# Mutating a minibinder against a phosphotyrosine phosphatase

The target was a phosphotyrosine protein phosphatase I domain-containing protein from Microbotryomycetes.

Target sequence: MPYSVLFVCLGNICRSPLAEAVFAHLVQSRGLSNSFDKIDSAGTAGYHVGEEPDERSVATCKKHGVPINSLCRQLQKSDFDDFDVIVGMDTMNMTNIEKIRPKNSKAKVSLFGAYGDGKVIQDPYYGGPGGFEETYQQCLAYSEGLLADLGFGQDSNGSECGNGGGSGRL

Starting binder sequence: MTEEEKDRIFAEMKRDLDELLAQGIDPEEAFKILREKYKKKYGLTSQQFRDIFLPRIPPFYKEFRNLQ

Structure prediction before any mutation:
Amino acid sequence: MPYSVLFVCLGNICRSPLAEAVFAHLVQSRGLSNSFDKIDSAGTAGYHVGEEPDERSVATCKKHGVPINSLCRQLQKSDFDDFDVIVGMDTMNMTNIEKIRPKNSKAKVSLFGAYGDGKVIQDPYYGGPGGFEETYQQCLAYSEGLLADLGFGQDSNGSECGNGGGSGRL
Amino acid sequence: MTEEEKDRIFAEMKRDLDELLAQGIDPEEAFKILREKYKKKYGLTSQQFRDIFLPRIPPFYKEFRNLQ
């Protein structure tokens, strides 16, 4: 069965659209599209519903050749049934995701950074000194770790890895 | 748009926001009302509205911090 993955931040204009775009592009570039059903993003709040991503997220994606086309939407209870993996960008996102999570939902919920160095992806709007480029690099690294966790990594454990070979380091 | 122009528009936005909040309007709804008003009044895109409002809103407005 193909996997569905949801990326969540507060407003769904800076971090989660960028994370969605990076992960989707990595899936495509590794030839794994048939292993994934939905790759999407959402916000824990509805302030920006229907709006395009922040232009700096768009510019950062363009710089790296990553398509980005999402429109902001709000996280819904049905997402917990529709998605296998839901990740938050920071600890406040995690708190807000858990507040609406239904009993007995199938989705695995974790910090995106848990698939890498365990760090949060800080809001680049106010003060990450590296800004949107650092956010991009975190999203790329954590996307690699998420793929590996789903069995599509480059490790040599002999399990049914996807065909991620040949793309080189990310 | 100059930073001075953005500062003037923000001062207007802040007065309107404070009035909406004083009326007991939910902060998320107040934000949406404010956005539509100023997009129409000044011909702003959603990006331009955000670039005026979000960097300037004082931190003690807890419901409007880190809306990205």
């Amino acid at each position: 069965m193909p996997y569905s993955v949801l990326f969540v931040c507060l407003g769904n204009i800076c971090r989660s659209p960028l994370a969605e775009a990076v992960f989707a592009h990595l899936v495509q570039s590794r030839g794994l599209s048939n292993s994934f059903d939905k790759i999407d993003s959402a916000g824990t709040a509805g302030y920006h519903v229907g709006e395009e991503p922040d232009e700096r997220s768009v510019a950062t994606c363009k710089k790296h050749g990553v398509p980005i086309n999402s429109l902001c939407r709000q996280l819904q209870k049905s997402d917990f049934d529709d998605f296998d993996v839901i990740v938050g960008m920071d600890t406040m996102n995690m708190t807000n995701i858990e507040k609406i999570r239904p009993k007995n939902s199938k989705a695995k919920v974790s910090l995106f950074g848990a698939y890498g160095d365990g760090k949060v992806i800080q809001d680049p709007y106010y003060g990450g000194p590296g800004g949107f480029e650092e956010t991009y690099q975190q999203c790329l690294a954590y996307s690699e770790g998420l793929l590996a966790d789903l069995g599509f990594g480059q490790d040599s454990n002999g399990s049914e890895c996807g065909n991620g070979g040949g793309s080189g380091r990310l | 748009m100059t930073e001075e122009e953005k500062d003037r528009i923000f001062a207007e936005m802040k007065r309107d926001l404070d009035e909406l909040l004083a009326q007991g309007i939910d902060p998320e709804e107040a934000f949406k009302i404010l956005r539509e008003k100023y997009k129409k009044k000044y011909g702003l895109t959603s990006q331009q509205f955000r670039d005026i409002f979000l960097p300037r809103i004082p931190p003690f407005y807890k419901e409007f911090r880190n809306l990205q």

Every structure and outcome here was computed, not measured in an assay.

## Candidate 1

The mutations P to W at position 55 and Q to W at position 68 were predicted to underperform the baseline, initially the starting binder. Binder P55 had rested on target Y125, while the terminal Q68 had made backbone hydrogen bonds with target G11, N12 and C14. The candidate could not be placed reliably on the target, and neither tryptophan could be blamed individually.

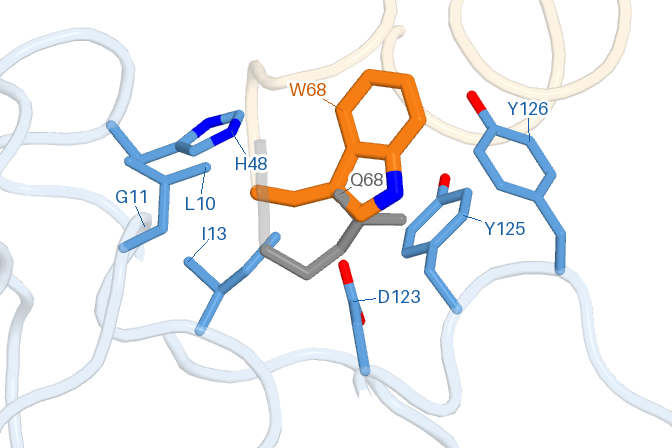
Q to W at position 68, old side chain gray and new orange, with target residues including G11, I13 and Y125 in blue. The close-ups each come from a single predicted structure, whose polar contacts are dashed; the discussion ignores those that don't recur across predictions.

## Candidate 2

The variant with E to F at position 63 lost much of its predicted affinity. Binder E63, in the C-terminal loop, had hydrogen-bonded to target Y47 through its backbone. Phenylalanine could offer the same backbone atoms, so that contact did not explain why no dependable complex emerged.

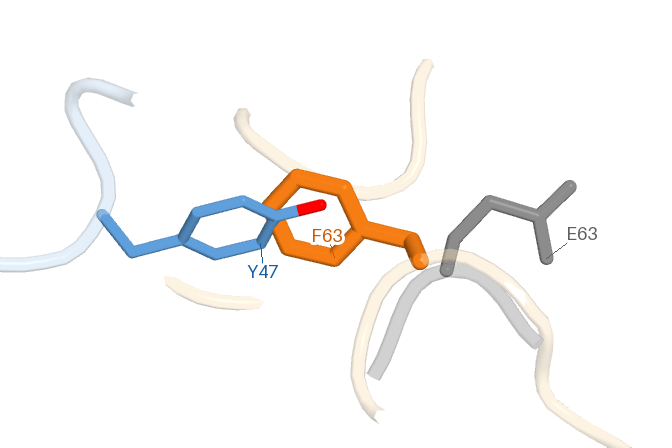
E to F at position 63 near target Y47, overlaid on the baseline pose.

## Candidate 3

E to V at position 28 was flagged as making little difference to predicted affinity, and was not kept. In helix 2, valine still lay against target G46 and Y47 but lacked glutamate's hydrogen bond to the G46 backbone. Binder K32 also lost its contacts with both residues, suggesting that these were dispensable.

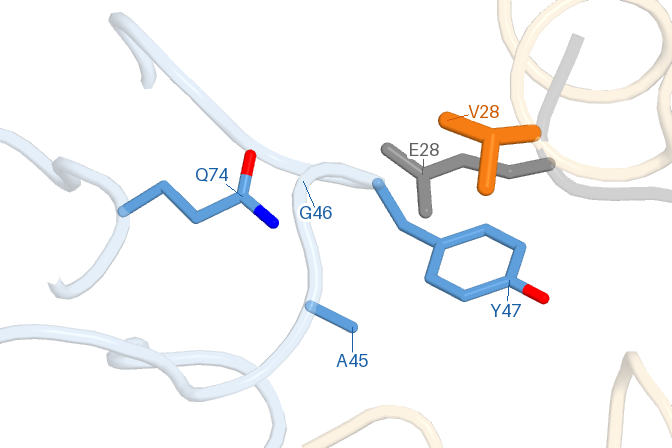
E to V at position 28 beside target G46 and Y47.

## Candidate 4

The verdict on R to S at position 50 with F to V at position 64 was greatly reduced predicted binding. Binder R50 had reached from helix 3 across target I13 and H48 and formed a salt bridge with target E51, while binder F64 had leaned on target Y47. The shorter replacements plausibly gave up both charge pairing and packing, though no trustworthy pose confirmed this.

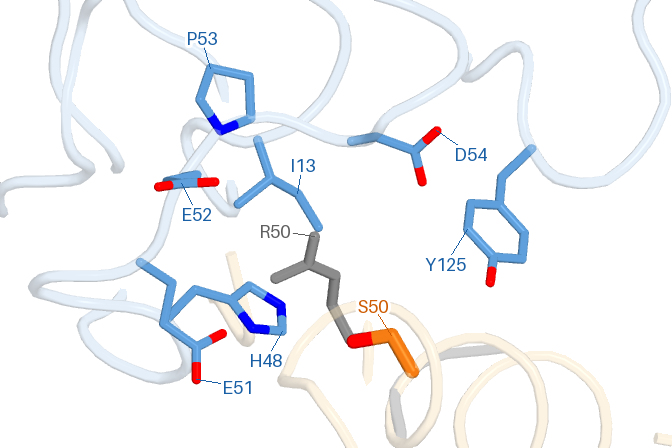
R to S at position 50 near target I13, H48 and E51, overlaid on the baseline pose.

## Candidate 5

Together, K to H at position 39, Q to F at position 47, R to K at position 50 and Q to V at position 68 were predicted to fall far below the baseline. Binder K39 had only grazed target E51, but the other three positions had been closely engaged. Phenylalanine could not reproduce the side-chain hydrogen bonds from binder Q47 to target D54 and the E55 backbone, one possible cause among several in a complex too uncertain to interpret.

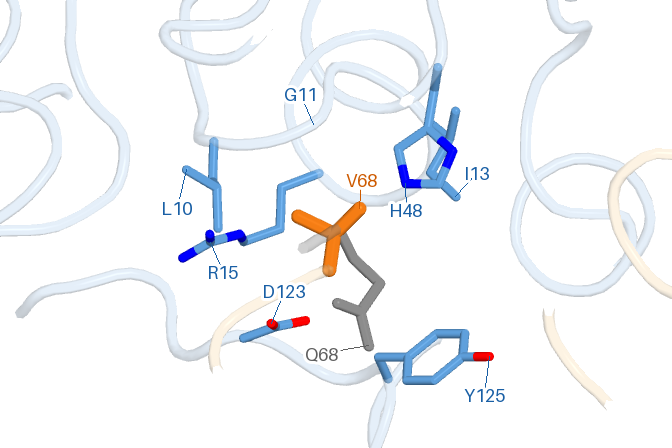
Q to V at position 68 near target I13, D123 and Y125.

## Candidate 6

The variant with F to Y at position 31 gained predicted affinity and became the baseline. Both rings packed from helix 2 against target Y47 and H48. Tyrosine's hydroxyl may have suited these partly polar neighbours, but it made no new hydrogen bond, and binder Q68 lost its backbone bond to target N12. The contacts left the gain unexplained.

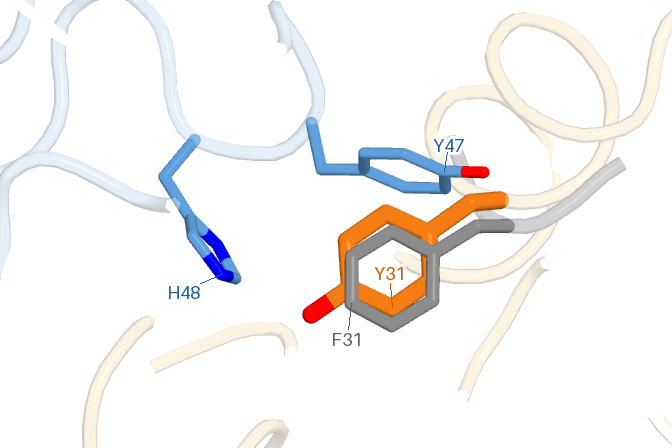
F to Y at position 31 beside target Y47 and H48.

## Candidate 7

S to N at position 46 with P to A at position 58 was flagged as a predicted affinity gain, and both joined the baseline. Binder S46 had hydrogen-bonded to target E51; the longer asparagine stayed against E51 and bonded to target E52 instead. New hydrogen bonds also linked binder Y31 to target H48 and binder R50 to the target E52 backbone. An amide plausibly suited this acidic loop, although binder position 58, with no lasting target contact, could have helped indirectly.

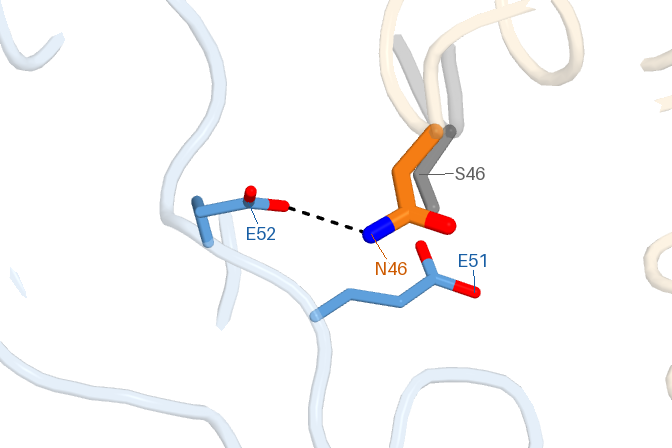
S to N at position 46 beside target E51 and E52.

## Candidate 8

For E to R at position 28, R to S at position 50, D to P at position 51 and L to D at position 67, the verdict was far weaker predicted binding. No reliable pose was found. Likely liabilities included losing the salt bridge to target E51, putting proline within helix 3, and placing a charge where binder L67 had touched target L10 and Y47.

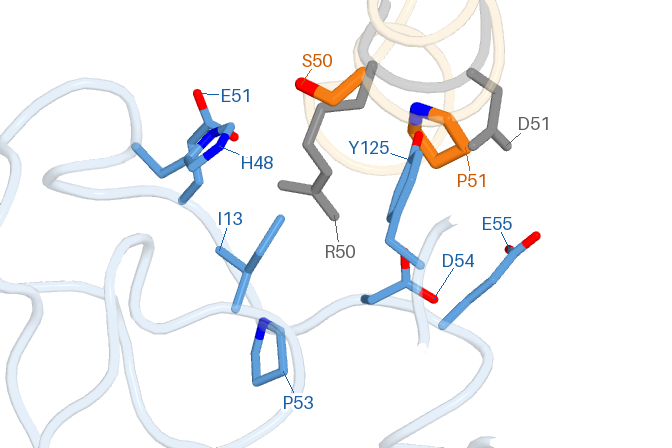
R to S at position 50 and D to P at position 51 near target E51, D54 and Y125, overlaid on the baseline pose.

## Candidate 9

The pair Q to R at position 47 and L to S at position 67 was predicted to trail the baseline badly, and its placement was uncertain. Binder Q47 had bonded to target D54 and E55, and a positive charge beside these acids did not rescue the candidate. Arginine may have fitted poorly, or serine may have been too small and polar to replace leucine against target L10 and Y47.

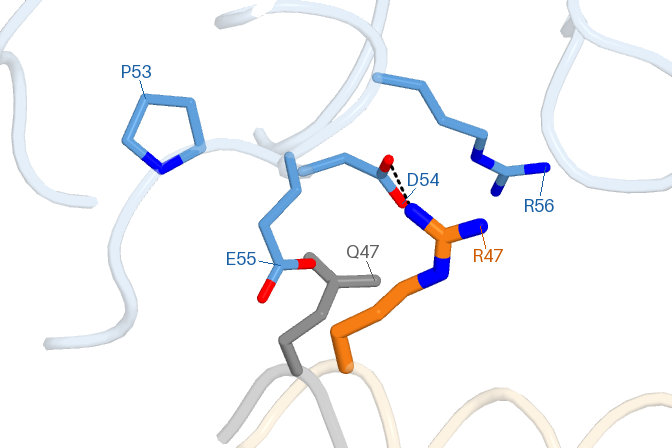
Q to R at position 47 near target D54, E55 and R56.

## Candidate 10

The variant with E to D at position 28, Q to R at position 47, F to P at position 64 and L to K at position 67 suffered a large loss of predicted affinity. Binder F64 and L67 had both covered target Y47. Removing two hydrophobic partners of that ring may have been costly, but without a credible complex this remained an inference.

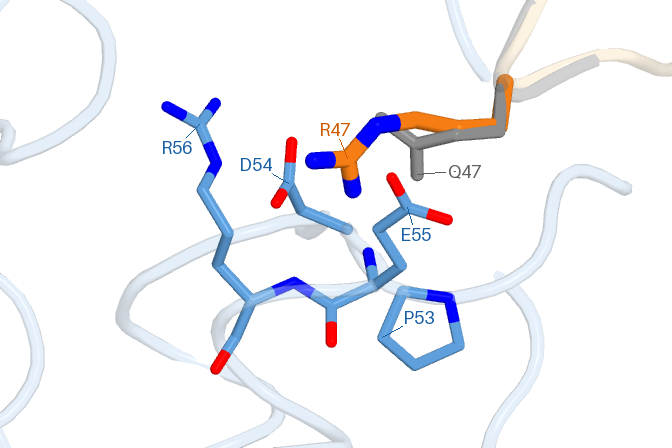
Q to R at position 47 near target D54 and E55, overlaid on the baseline pose.

## Candidate 11

P to Y at position 27 with E to L at position 28 was flagged for a steep drop in predicted affinity. Tyrosine, like proline, only brushed target Y47. Leucine kept the packing on target G46 and Y47 without the hydrogen bond, and binder K32 and E63 lost their bonds to those residues. Since valine at position 28 had shed the G46 bonds harmlessly, suspicion fell on removing the proline early in helix 2, though that mutation was not tested alone.

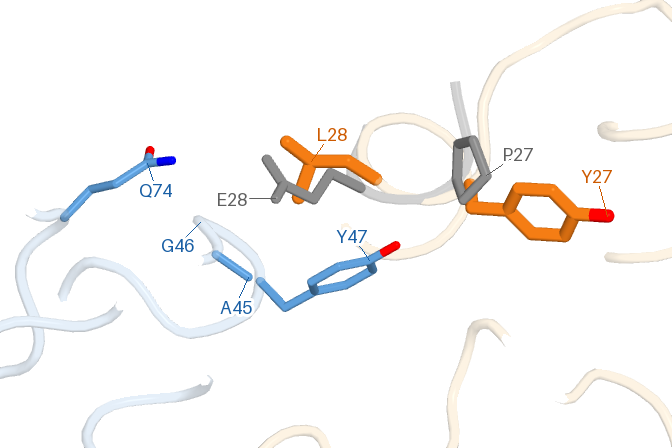
P to Y at position 27 and E to L at position 28 near target G46 and Y47.

## Candidate 12

The verdict on E to V at position 28, now on the updated baseline, was unchanged predicted binding, and it was set aside. Valine again preserved the packing against target G46 and Y47. Binder K32 lost its bond to target G46, while binder P55 gained contact with target Y125.

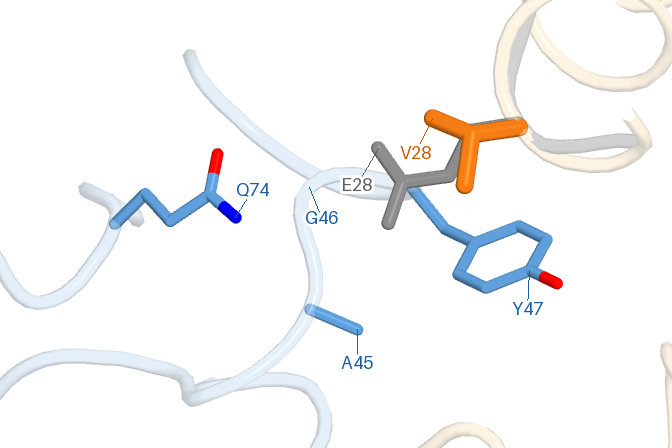
E to V at position 28 near target A45, G46 and Y47.

## Candidate 13

L to Y at position 67 was predicted to match the baseline and was not adopted. Leucine had touched target L10 and Y47, whereas tyrosine lay against target H48 and Y126 and hydrogen-bonded to H48. Binder Q68 added a backbone bond to target D123. One set of contacts apparently compensated for the other.

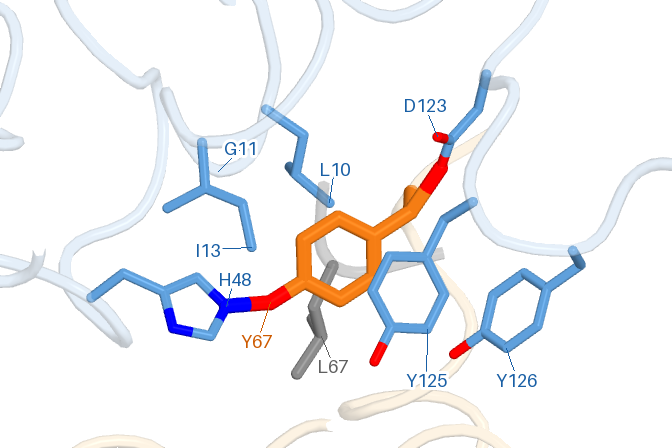
L to Y at position 67 among target L10, H48 and Y126.

## Candidate 14

The variant with Q to W at position 68 kept its predicted affinity, leaving the baseline in place. Tryptophan retained contact with target I13, C14 and Y125 and added D123. Binder P55 gained packing on target Y125, while binder R50 lost its backbone bond to it. This tolerance pointed to position 55 as the trouble in candidate 1, although the baseline had since changed.

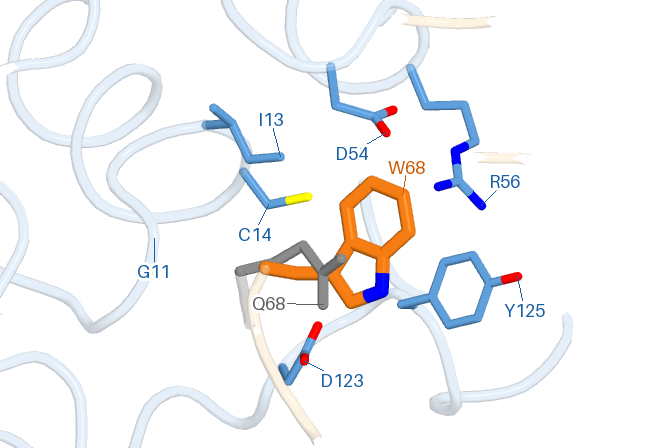
Q to W at position 68 among target I13, C14, D123 and Y125.

## Candidate 15

E to F at position 28, N to D at position 46, Q to D at position 47 and R to Y at position 50 drew a flag for a large predicted affinity loss. Binder N46, Q47 and R50 had faced target E51, E52, D54 and E55. Adding two acids and removing a positive charge probably caused repulsion there, though the candidate had no well-defined pose to inspect.

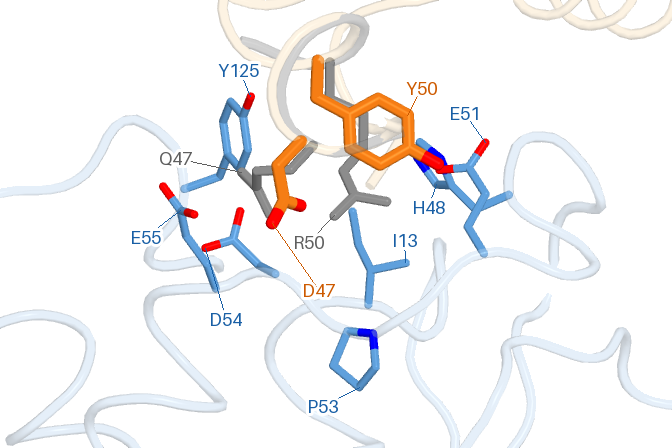
R to Y at position 50 and Q to D at position 47 near target E51, D54 and E55, overlaid on the baseline pose.

## Candidate 16

The verdict on Q to E at position 48, L to I at position 54, R to A at position 65 and L to I at position 67 was improved predicted binding, and all four were carried forward. Binder I54 stayed against target Y125, and binder I67 packed on target Y47 and H48 instead of L10 and Y47. The backbone of binder A65 bonded to target Y126, where arginine had made no persistent contact, and binder position 48 remained unengaged.

Elsewhere, binder Q68 gained a hydrogen bond to target D123, and binder D51 no longer sat close to the like-charged target D54, although binder R50 and E63 lost backbone bonds. The binder's C-terminal end may have settled more comfortably, but no single mutation could claim the credit.

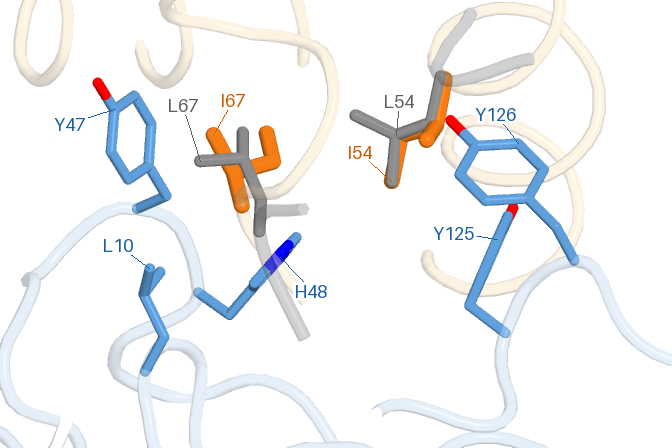
L to I at positions 54 and 67 near target Y47, H48, Y125 and Y126.

## Candidate 17

E to V at position 28 was predicted to stand level with this baseline too, so glutamate stayed. Valine still touched target G46 and Y47, while binder K32 let go of both. Across three backgrounds, the hydrogen bonds to target G46 had seemed to add little.

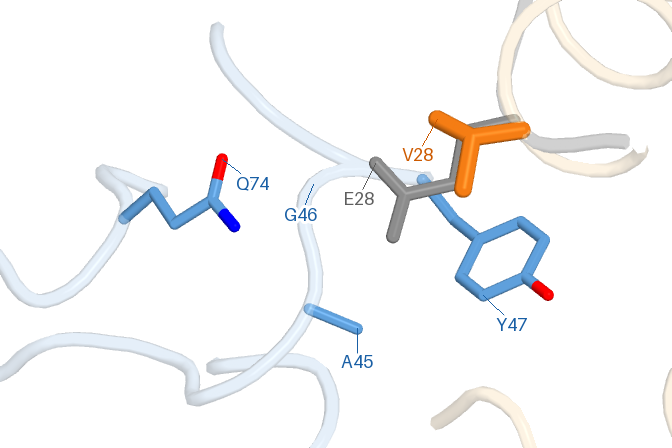
E to V at position 28 near target G46, Y47 and Q74.

## Candidate 18

The variant with Y to F at position 31 and K to L at position 32 lost predicted affinity. Phenylalanine kept the ring packing but lacked the hydroxyl that had bonded to target H48. Leucine gave up lysine's contacts with target G46 and Y47, and binder R35 lost its bond to the target Y47 backbone. The result agreed with the earlier preference for tyrosine, though leucine may have contributed.

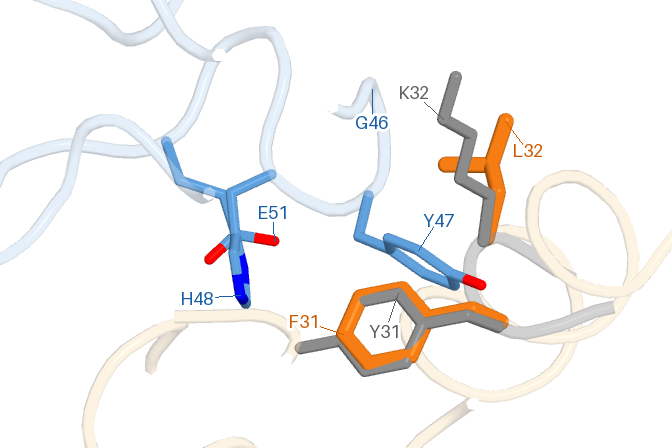
Y to F at position 31 and K to L at position 32 near target G46, Y47 and H48.

## Candidate 19

Y to S at position 61 was flagged as a gain in predicted affinity and was kept. Neither side chain held steady contact with the target. Nearby, binder E63 gained a hydrogen bond to target Y47, while binder Y31 lost its bond to target H48. The smaller residue may have let the loop rearrange, but the contacts offered only a partial explanation.

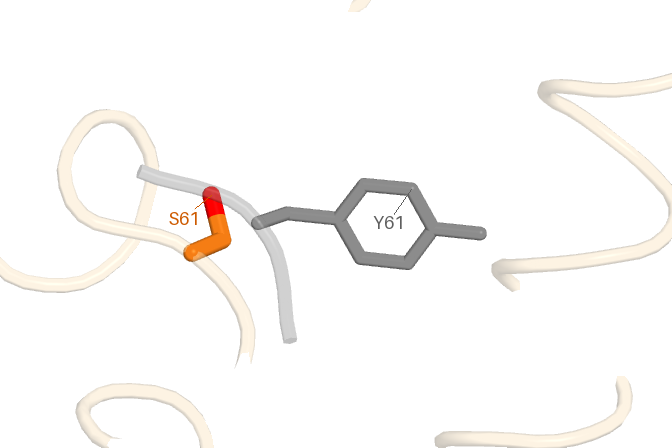
Y to S at position 61, with no target residue close enough to be drawn.

## What the predictions favored

Candidate 19 was the best design, with a confidently modelled interface and far better predicted binding than the start. Its new residues were Y31, N46, E48, I54, A58, S61, A65 and I67.

Final binder sequence: MTEEEKDRIFAEMKRDLDELLAQGIDPEEAYKILREKYKKKYGLTNQEFRDIFIPRIAPFSKEFANIQ

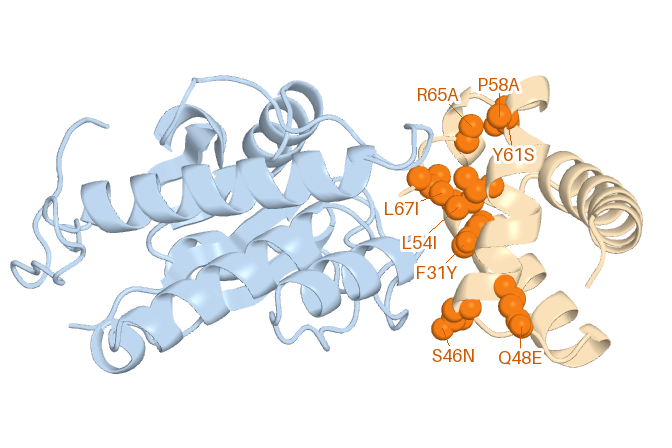
The final complex, with the target pale blue, the binder pale orange and the side chains that differ from the start as orange spheres.

Around target Y47 and H48, the predictions favored aromatic and hydrophobic cover: tyrosine at binder position 31, phenylalanine retained at 64, and a sizeable uncharged residue at 67, whether isoleucine, leucine or tyrosine. Along the target's acidic stretch from E51 to E55, they favored positive charges and amides, supplied by binder R35, R50, N46 and Q47. Near target D123, Y125 and Y126, the best design used an aliphatic side chain at binder position 54, the backbone at 65 and glutamine at 68. Binder position 68 also tolerated tryptophan, position 28 tolerated valine, and serine was preferred to tyrosine at 61.

The clearest single mutation to avoid was E to F at position 63. Other warnings came from combined mutations and were less certain: the predictions disfavored candidates that replaced binder R50, pointed more acids at the target's acidic stretch, put serine or a charge at position 67, removed the ring at 64, or exchanged the prolines at 27 or 55 for bulky aromatics.